Comparing minibinder variants against a pyrophosphokinase

The target is 2-amino-4-hydroxy-6-hydroxymethyldihydropteridine pyrophosphokinase from Epilithimonas.

Target sequence: MSYNDVILLLGSNINNPENNVKDALLEIEKKVGAIIAKSRVISTKPVEFDSFNIFCNIAIRIKTQFSPFRLLAEIKTIERSMGRLQDSSDLGVYNDRIIDIDIILYNNIRFISRKLVIPHAKNLYERDFAIGIIKQVQ

Starting binder sequence: MKDKVVVDTKPGEITIRDSLDGEIILVVKKVGDDLTVVVPPEKDDPETQRALDELYQESMKIVEIWAANQ

A model of the two together, with the target as the first chain:
């Protein structure tokens, strides 16, 4: 059984964001696959000013035996188990997240479906913070 | 796993079908050295994708052999 080479981007901006990222990394190694590289953790202020929480982001490179869709399903299970804060603010609400995990690259393939498109174009080509830390694990 | 899938080929494209119902599992297009794997919309639900995980892995072995001979 061969292993697939995957780059993930993680983000958190609620409660203790660095601990949330750390907890998610533990769940990934336990349930998904070995982490073989990590970027530095970056902290950024949100672009919208309706949230005062700091964003923490990290990119990781992992080895996993899961197909792209199975990997997505396992990632969504991790996100749900850690929770998602339901924001009820009346001030033009931006949903704060406990953890968000995106699949950026999977081996050297383009994977096209309705629910999942790899490579993840916005994080690879449009979001400067993401581009920088993704390069650290490529 | 060949008993579980049917393979149709044409220049630059391989289609993997479920042998039981003839429905497409995935299509792979090769342009130069680039492979693009396309999954049909009707195969996107979680139960179908869980059942397809083994077939995906076996299908990609067939695809890699085909791609090497293009």
């Amino acid at each position: 059984m061969s292993y697939n080479d995957v780059i993930l981007l993680l983000g958190s901006n609620i409660n203790n964001p660095e601990n949330n990222v750390k907890d998610a990394l533990l769940e990934i190694e336990k349930k998904v696959g070995a982490i073989i590289a990590k970027s530095r953790v970056i902290s950024t202020k949100p672009v919208e000013f309706d949230s005062f929480n700091i964003f923490c982001n990290i990119a990781i490179r992992i080895k996993t035996q899961f197909s792209p869709f199975r990997l997505l399903a396992e990632i969504k299970t991790i996100e749900r188990s850690m929770g998602r804060l339901q924001d009820s603010s009346d001030l033009g609400v931006y949903n704060d997240r406990i953890i968000d995990i995106d699949i950026i690259l999977y081996n050297n393939i383009r994977f096209i479906s309705r629910k999942l498109v790899i490579p993840h174009a916005k994080n690879l080509y449009e979001r400067d913070f993401a581009i920088g830390i993704i390069k650290q694990v490529q | 796993m060949k008993d579980k899938v049917v393979v149709d080929t044409k220049p630059g494209e391989i289609t993997i079908r479920d042998s039981l119902d003839g429905e497409i599992i995935l299509v792979v297009k090769k342009v130069g050295d680039d492979l693009t794997v396309v999954v049909p919309p009707e195969k996107d639900d979680p139960e179908t994708q869980r059942a397809l995980d083994e077939l995906y892995q076996e299908s990609m072995k067939i695809v890699e052999i085909w791609a090497a001979n293009q």

Every structure and binding outcome described here is computed, and none has been measured.

Round 1 applies K43E+D44N+Y56Q to the starting binder, our first working design. In a binder loop, K43 has no stable contact and D44 rests against target K115, while Y56, on the binder's helix, lies against target S67 and P68. The prediction is a much worse binder. The model cannot place it reliably on the target, and the mutations are dropped. Losing the aromatic ring at position 56 may matter, but the three changes cannot be judged separately.

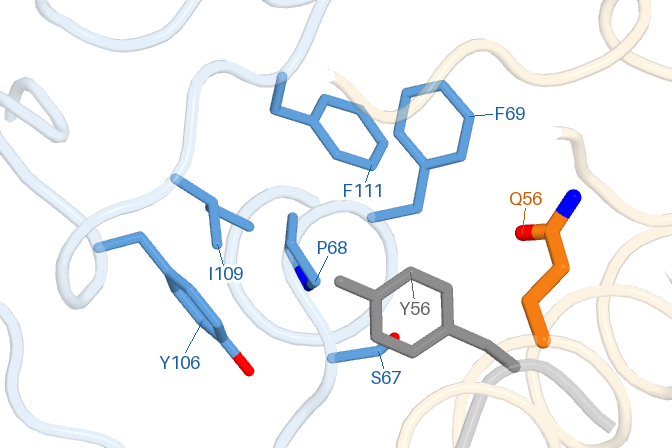
Y56Q, with the old side chain in gray, the new one in orange, and target residues including S67, P68 and F69 in blue. Dashes in these pictures mark polar contacts in a single prediction; the text follows the consensus of the predictions, so the two can differ.

Round 2 tests Y56E alone, replacing the tyrosine that touches target S67 and P68. It seems that this mutation is unfavorable to predicted binding in the working design. No dependable bound arrangement emerges, so Y56 stays. A plausible reading is that, in this sequence, a charged glutamate cannot make up for the ring's broad packing surface.

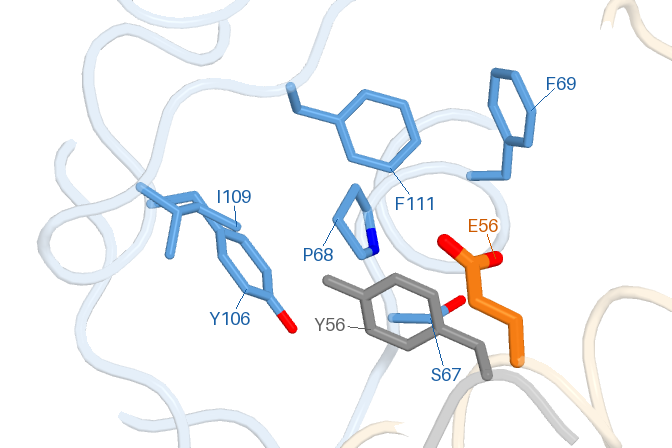
Y56E beside target S67, P68, F69 and F111.

Round 3 brings D34L+L35E to the binder's fourth strand. D34 has no lasting contact, while L35 forms a backbone hydrogen bond with target R110. Per the model, the pair probably lowers affinity for the target. The variant's position is uncertain, and it is set aside. Glutamate can make the same backbone bond as leucine, so any harm at position 35 would likely come through the side chain, though D34L could also be responsible.

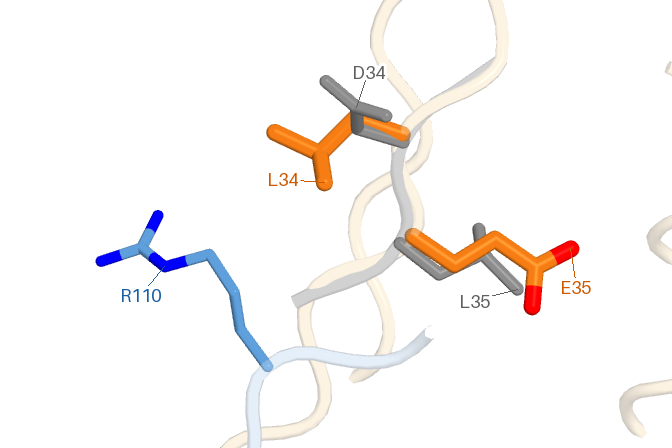
D34L+L35E near target R110.

Round 4 makes E42H at a binder loop position with no regular partner on the target. The model suggests that this leaves affinity far higher than before. H42 has no stable contact either, but nearby binder D44 gains a salt bridge with target K115. The effect may be indirect: removing a negative charge close to D44 could help the loop settle toward the lysine. E42H enters the working design.

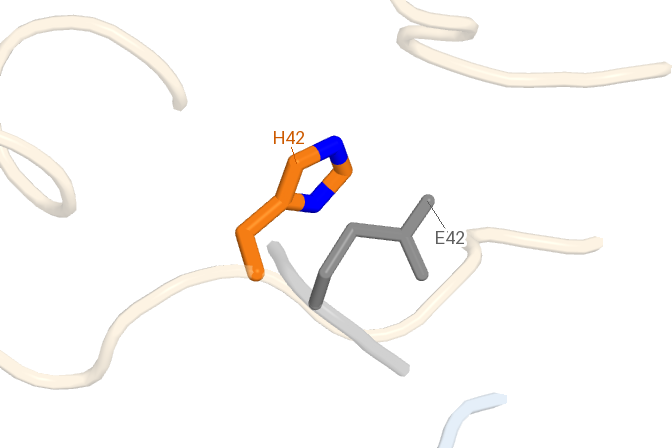
E42H, with no target residue near enough to be drawn.

Round 5 combines V6E+P11K+V63I, in the binder's first strand, a loop and the helix, respectively. None of the old residues consistently touches the target. Placed in the working design, the trio shifts predicted binding favorably, and all three are kept.

The new residues also lack stable contacts, but the interface adjusts. Binder L35, V39 and L52 gain packing against target I109, S113 and F69, respectively. Binder T36 loses target I112, binder Y56 loses target F111, and binder Q57 gives up a hydrogen bond to the backbone of target Q65. The binder may sit a little differently, but the contacts do not reveal which mutation helps.

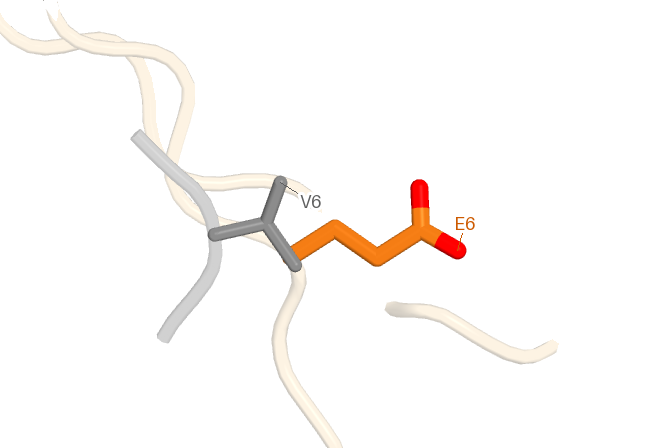
V6E, with the old binder laid onto the new pose and no target residue close enough to show.

Round 6 tries D44Y+L52M. Binder D44 holds the salt bridge to target K115, and L52, on the helix, leans on target F69. The computed verdict is that binding worsens sharply. Y44 touches the lysine but cannot pair with its charge, and M52 has no stable contact. Target F69 gains binder H42 but loses binder D53 and Y56, the latter picking up target F111. The lost charge pair and the disturbed packing around F69 are both plausible causes. Neither mutation is kept.

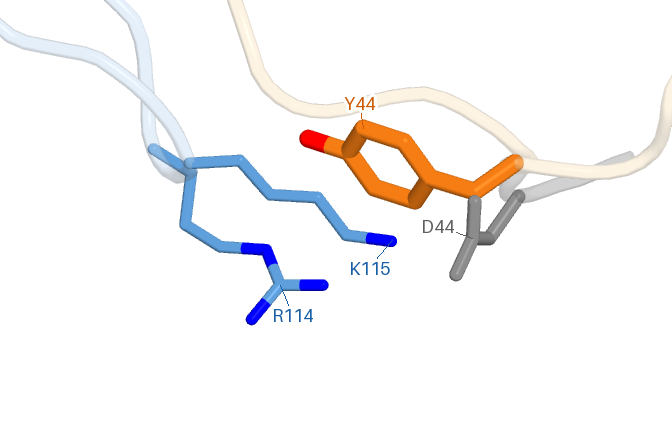
D44Y beside target R114 and K115.

Round 7 makes Y56E+E64K along the helix. Binder Y56 currently lies against target S67, P68 and F69, while E64 has no lasting contact. The prediction is a better binder, and both mutations join the working design.

E56 hydrogen-bonds to target S67 and the backbone of F69, and packs against target F69 and F111. K64 hydrogen-bonds to target S2, N4 and the backbone of Y3. Target K115 trades its salt bridge with binder D44 for one with binder D53, and gains a hydrogen bond from binder Q49. Since Y56E alone is unfavorable in round 2, context appears to matter. K64 may provide an anchor that lets the glutamate find its partners, but the mutations from rounds 4 and 5 are also present, so the credit cannot be assigned.

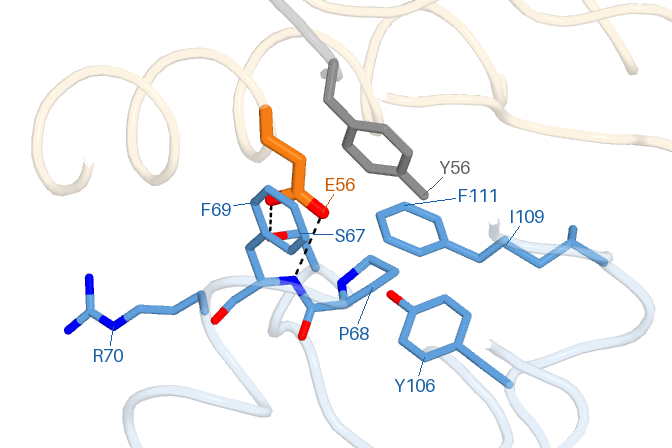
Y56E among target S67, P68, F69, R70 and F111.

Round 8 introduces D53P+E56G. Binder D53 touches target F69 and pairs with K115, while binder E56 engages target S67, F69 and F111. In the working design, this pair appears highly unfavorable to predicted binding and is dropped. P53 rests on target R70 and G56 only grazes S67, although binder Q57 gains contacts with target Q65, F66 and S67. Proline and glycine both tend to destabilize helices, which may compound the loss of side-chain interactions.

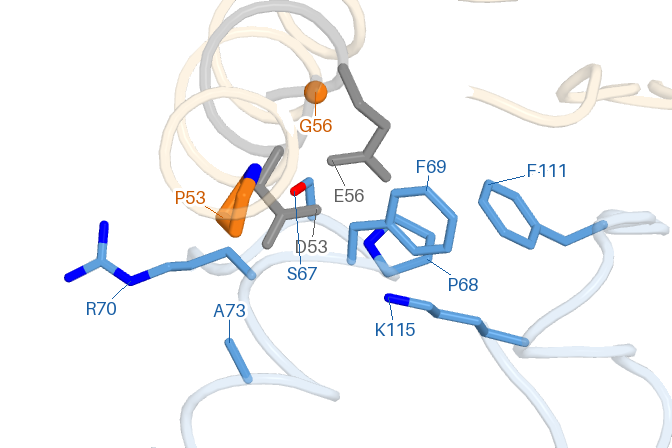
D53P+E56G with target S67, F69, R70, F111 and K115.

Round 9 tests M60Y, at a helix position that sits against target S67 and P68. According to the model, it probably lowers affinity a great deal, so M60 stays. The tyrosine keeps those partners and also reaches target Y106 and I109, but binder D53 loses target F69 and binder E56 loses target F111. A rigid ring may shift the helix where flexible methionine fits comfortably. Touching more of the target need not mean fitting it better.

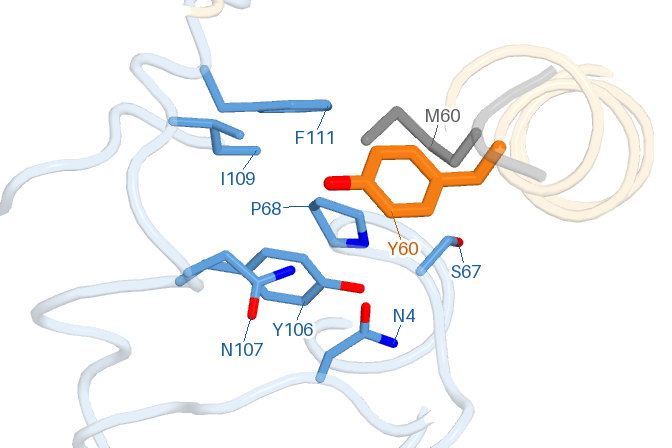
M60Y near target S67, P68, Y106 and I109.

Round 10 makes D53I, replacing the aspartate that touches target F69 and forms a salt bridge with K115. The model suggests that affinity stays about where it was. I53 packs against target F69 and R70, binder P41 picks up target R114, and binder E56 loses target F111. New packing may offset the lost salt bridge, which seems dispensable here. With no clear gain, the working design retains D53.

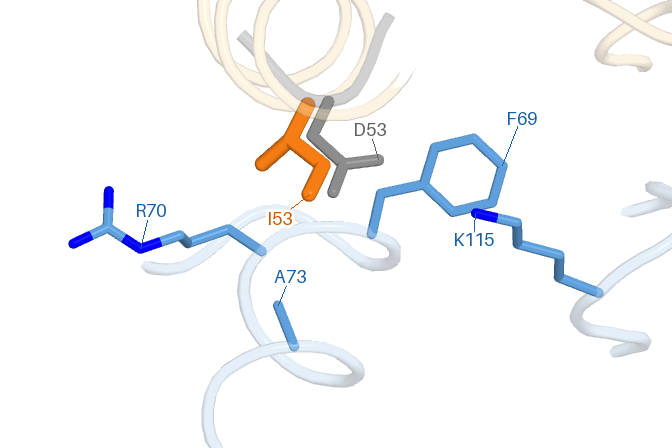
D53I beside target F69, R70, A73 and K115.

Round 11 pairs V39A+L52I. Binder V39, on the fourth strand, nestles against target F69, F111 and S113 and makes a backbone hydrogen bond with I112. Binder L52 also touches target F69. In the working design, the pair shifts predicted binding very unfavorably. The model finds no trustworthy placement, and both mutations are discarded. Shortening one side chain and moving the branch point of the other may loosen the hydrophobic packing around the target's aromatic rings.

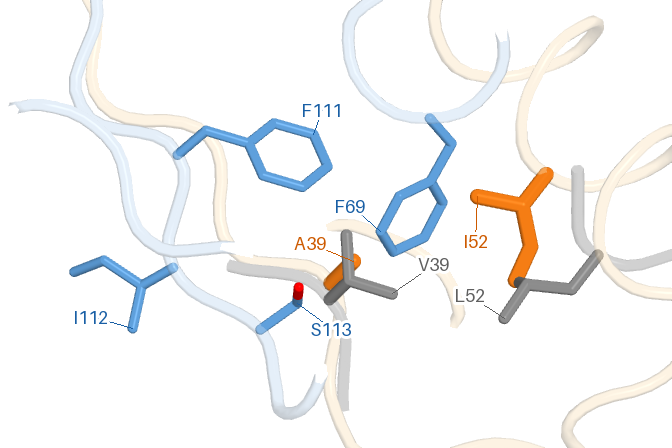
V39A+L52I with target F69, F111, I112 and S113.

Round 12 tries Q57H+K64L on the helix. Binder Q57 touches target S67 and R70, and binder K64 hydrogen-bonds to target S2, Y3 and N4. The verdict on predicted binding is roughly steady. H57 keeps the same packing and adds a hydrogen bond to target S67, while L64 only brushes target S2 and N4. Either a gain balances a loss or the lysine's hydrogen bonds contribute little, a further reason not to credit K64 alone for round 7. The working design is unchanged.

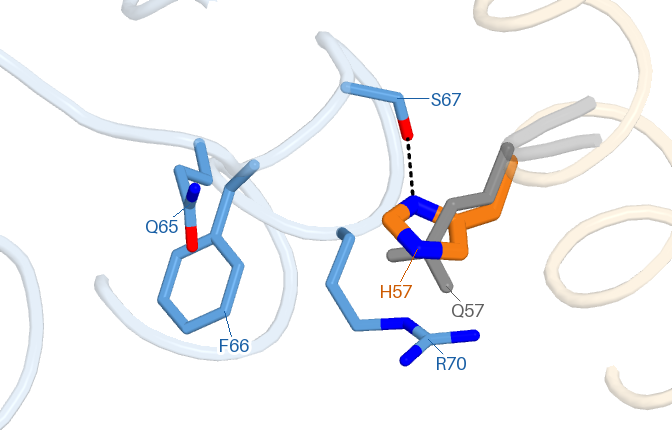
Q57H near target Q65, F66, S67 and R70.

Round 13 makes V38D+E56L. Binder V38, on the fourth strand, lies against target I112, and binder E56 combines hydrogen bonds to target S67 and F69 with packing against F69 and F111. The computed result is a far worse binder, which is not carried forward. D38 scarcely reaches target I112, and L56 keeps only target F111. Binder D53 loses its contacts, and target K115 returns to binder D44. A charge facing isoleucine and the loss of hydrogen bonds at position 56 could each be costly.

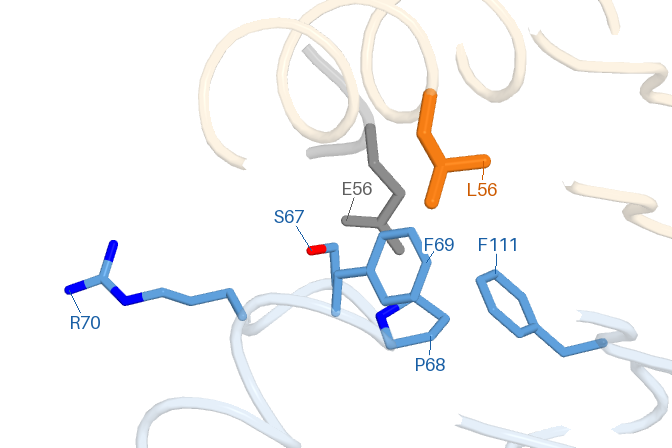
E56L beside target S67, P68, F69 and F111.

Round 14 tests Q49E+D53F. Both helix residues engage target K115, Q49 through a hydrogen bond and D53 through a salt bridge, and D53 also touches target F69. The pair seems unfavorable to modelled binding and is left out. E49 takes over the salt bridge, F53 spreads across target F69, R70 and A73, and binder E56 loses target F111. That same loss is tolerated in round 10, so the contacts do not readily explain the decline.

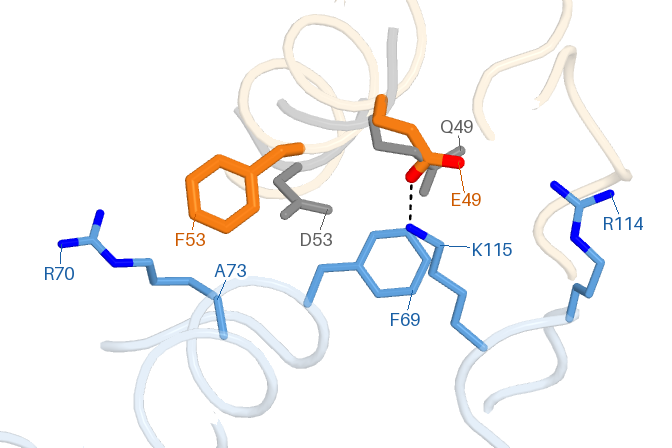
Q49E+D53F with target F69, R70, A73 and K115.

Round 15 combines V37E+Q49L+D53T. Binder V37 makes backbone hydrogen bonds with target R110 and I112 and rests on F111. Binder Q49 and D53 hold target K115, with D53 also against F69. Per the model, these mutations probably reduce affinity greatly. No reliable complex is predicted, and none is kept. Placing a charge against target F111 is a likely penalty, although removing the polar partners of K115 may contribute too.

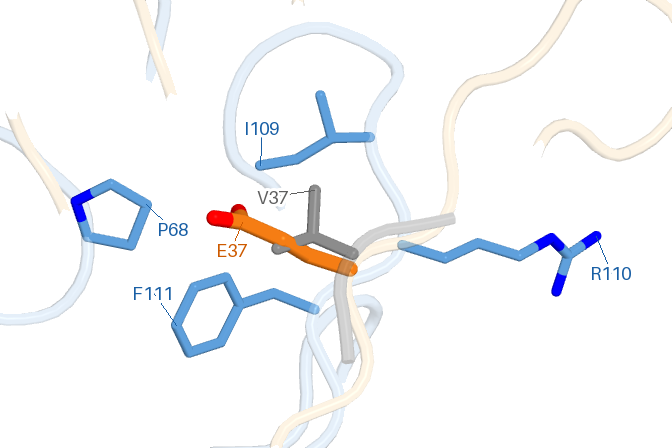
V37E near target P68, I109, R110 and F111.

Round 16 makes M60A, shortening the binder side chain that lies against target S67 and P68. The model suggests that affinity ends up far lower than before. It cannot settle on a bound position, and M60 is retained. Alanine probably leaves a gap. Taken with the tyrosine in round 9, this points to a site that is sensitive to size and shape.

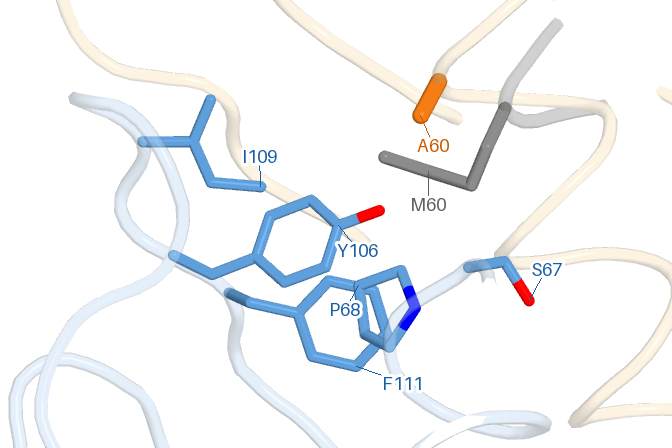
M60A, with the variant laid onto the earlier design's pose, near target S67, P68, Y106 and I109.

The best design overall is the one from round 7. It carries V6E+P11K+E42H+Y56E+V63I+E64K and is predicted to bind far better than the start, with a confidently modelled interface.

Final binder sequence: MKDKVEVDTKKGEITIRDSLDGEIILVVKKVGDDLTVVVPPHKDDPETQRALDELEQESMKIIKIWAANQ

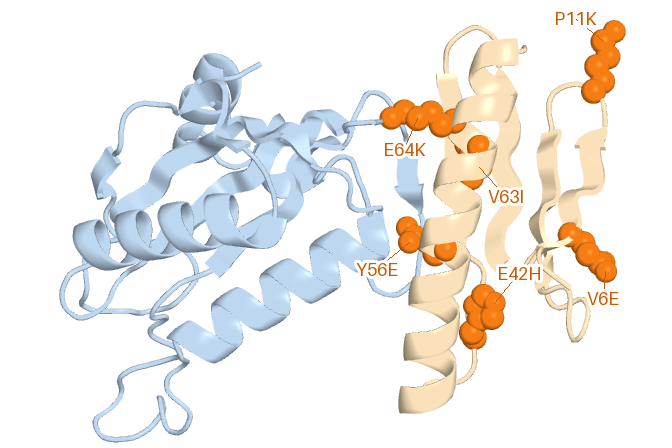
The whole final complex, with the target in pale blue, the binder in pale orange, and side chains that differ from the start as orange spheres.

The predictions favor a binder that meets this target with a strand and a helix. On the strand, binder L35, V37 and V39 form backbone hydrogen bonds with target R110 and I112. Together with binder V38 and, from the helix, L52, they supply aliphatic side chains to target F69, I109, F111 and I112. On the helix, the predictions prefer methionine at 60 against target S67 and P68, and accept a hydrogen-bonding glutamate at 56 in the company of the other retained mutations. In the binder's loop, histidine at 42 is strongly preferred to glutamate despite having no stable contact.

Polar binder residues at 49 and 53 suit target K115, although isoleucine at 53 does about as well, as does the pairing of histidine at 57 with leucine at 64. The predictions argue against alanine or tyrosine at 60. With less certainty, because these changes come in combinations, they also discourage acidic side chains at 35, 37 and 38, a smaller residue at 39, a reshaped one at 52, and proline or glycine on the helix's binding face.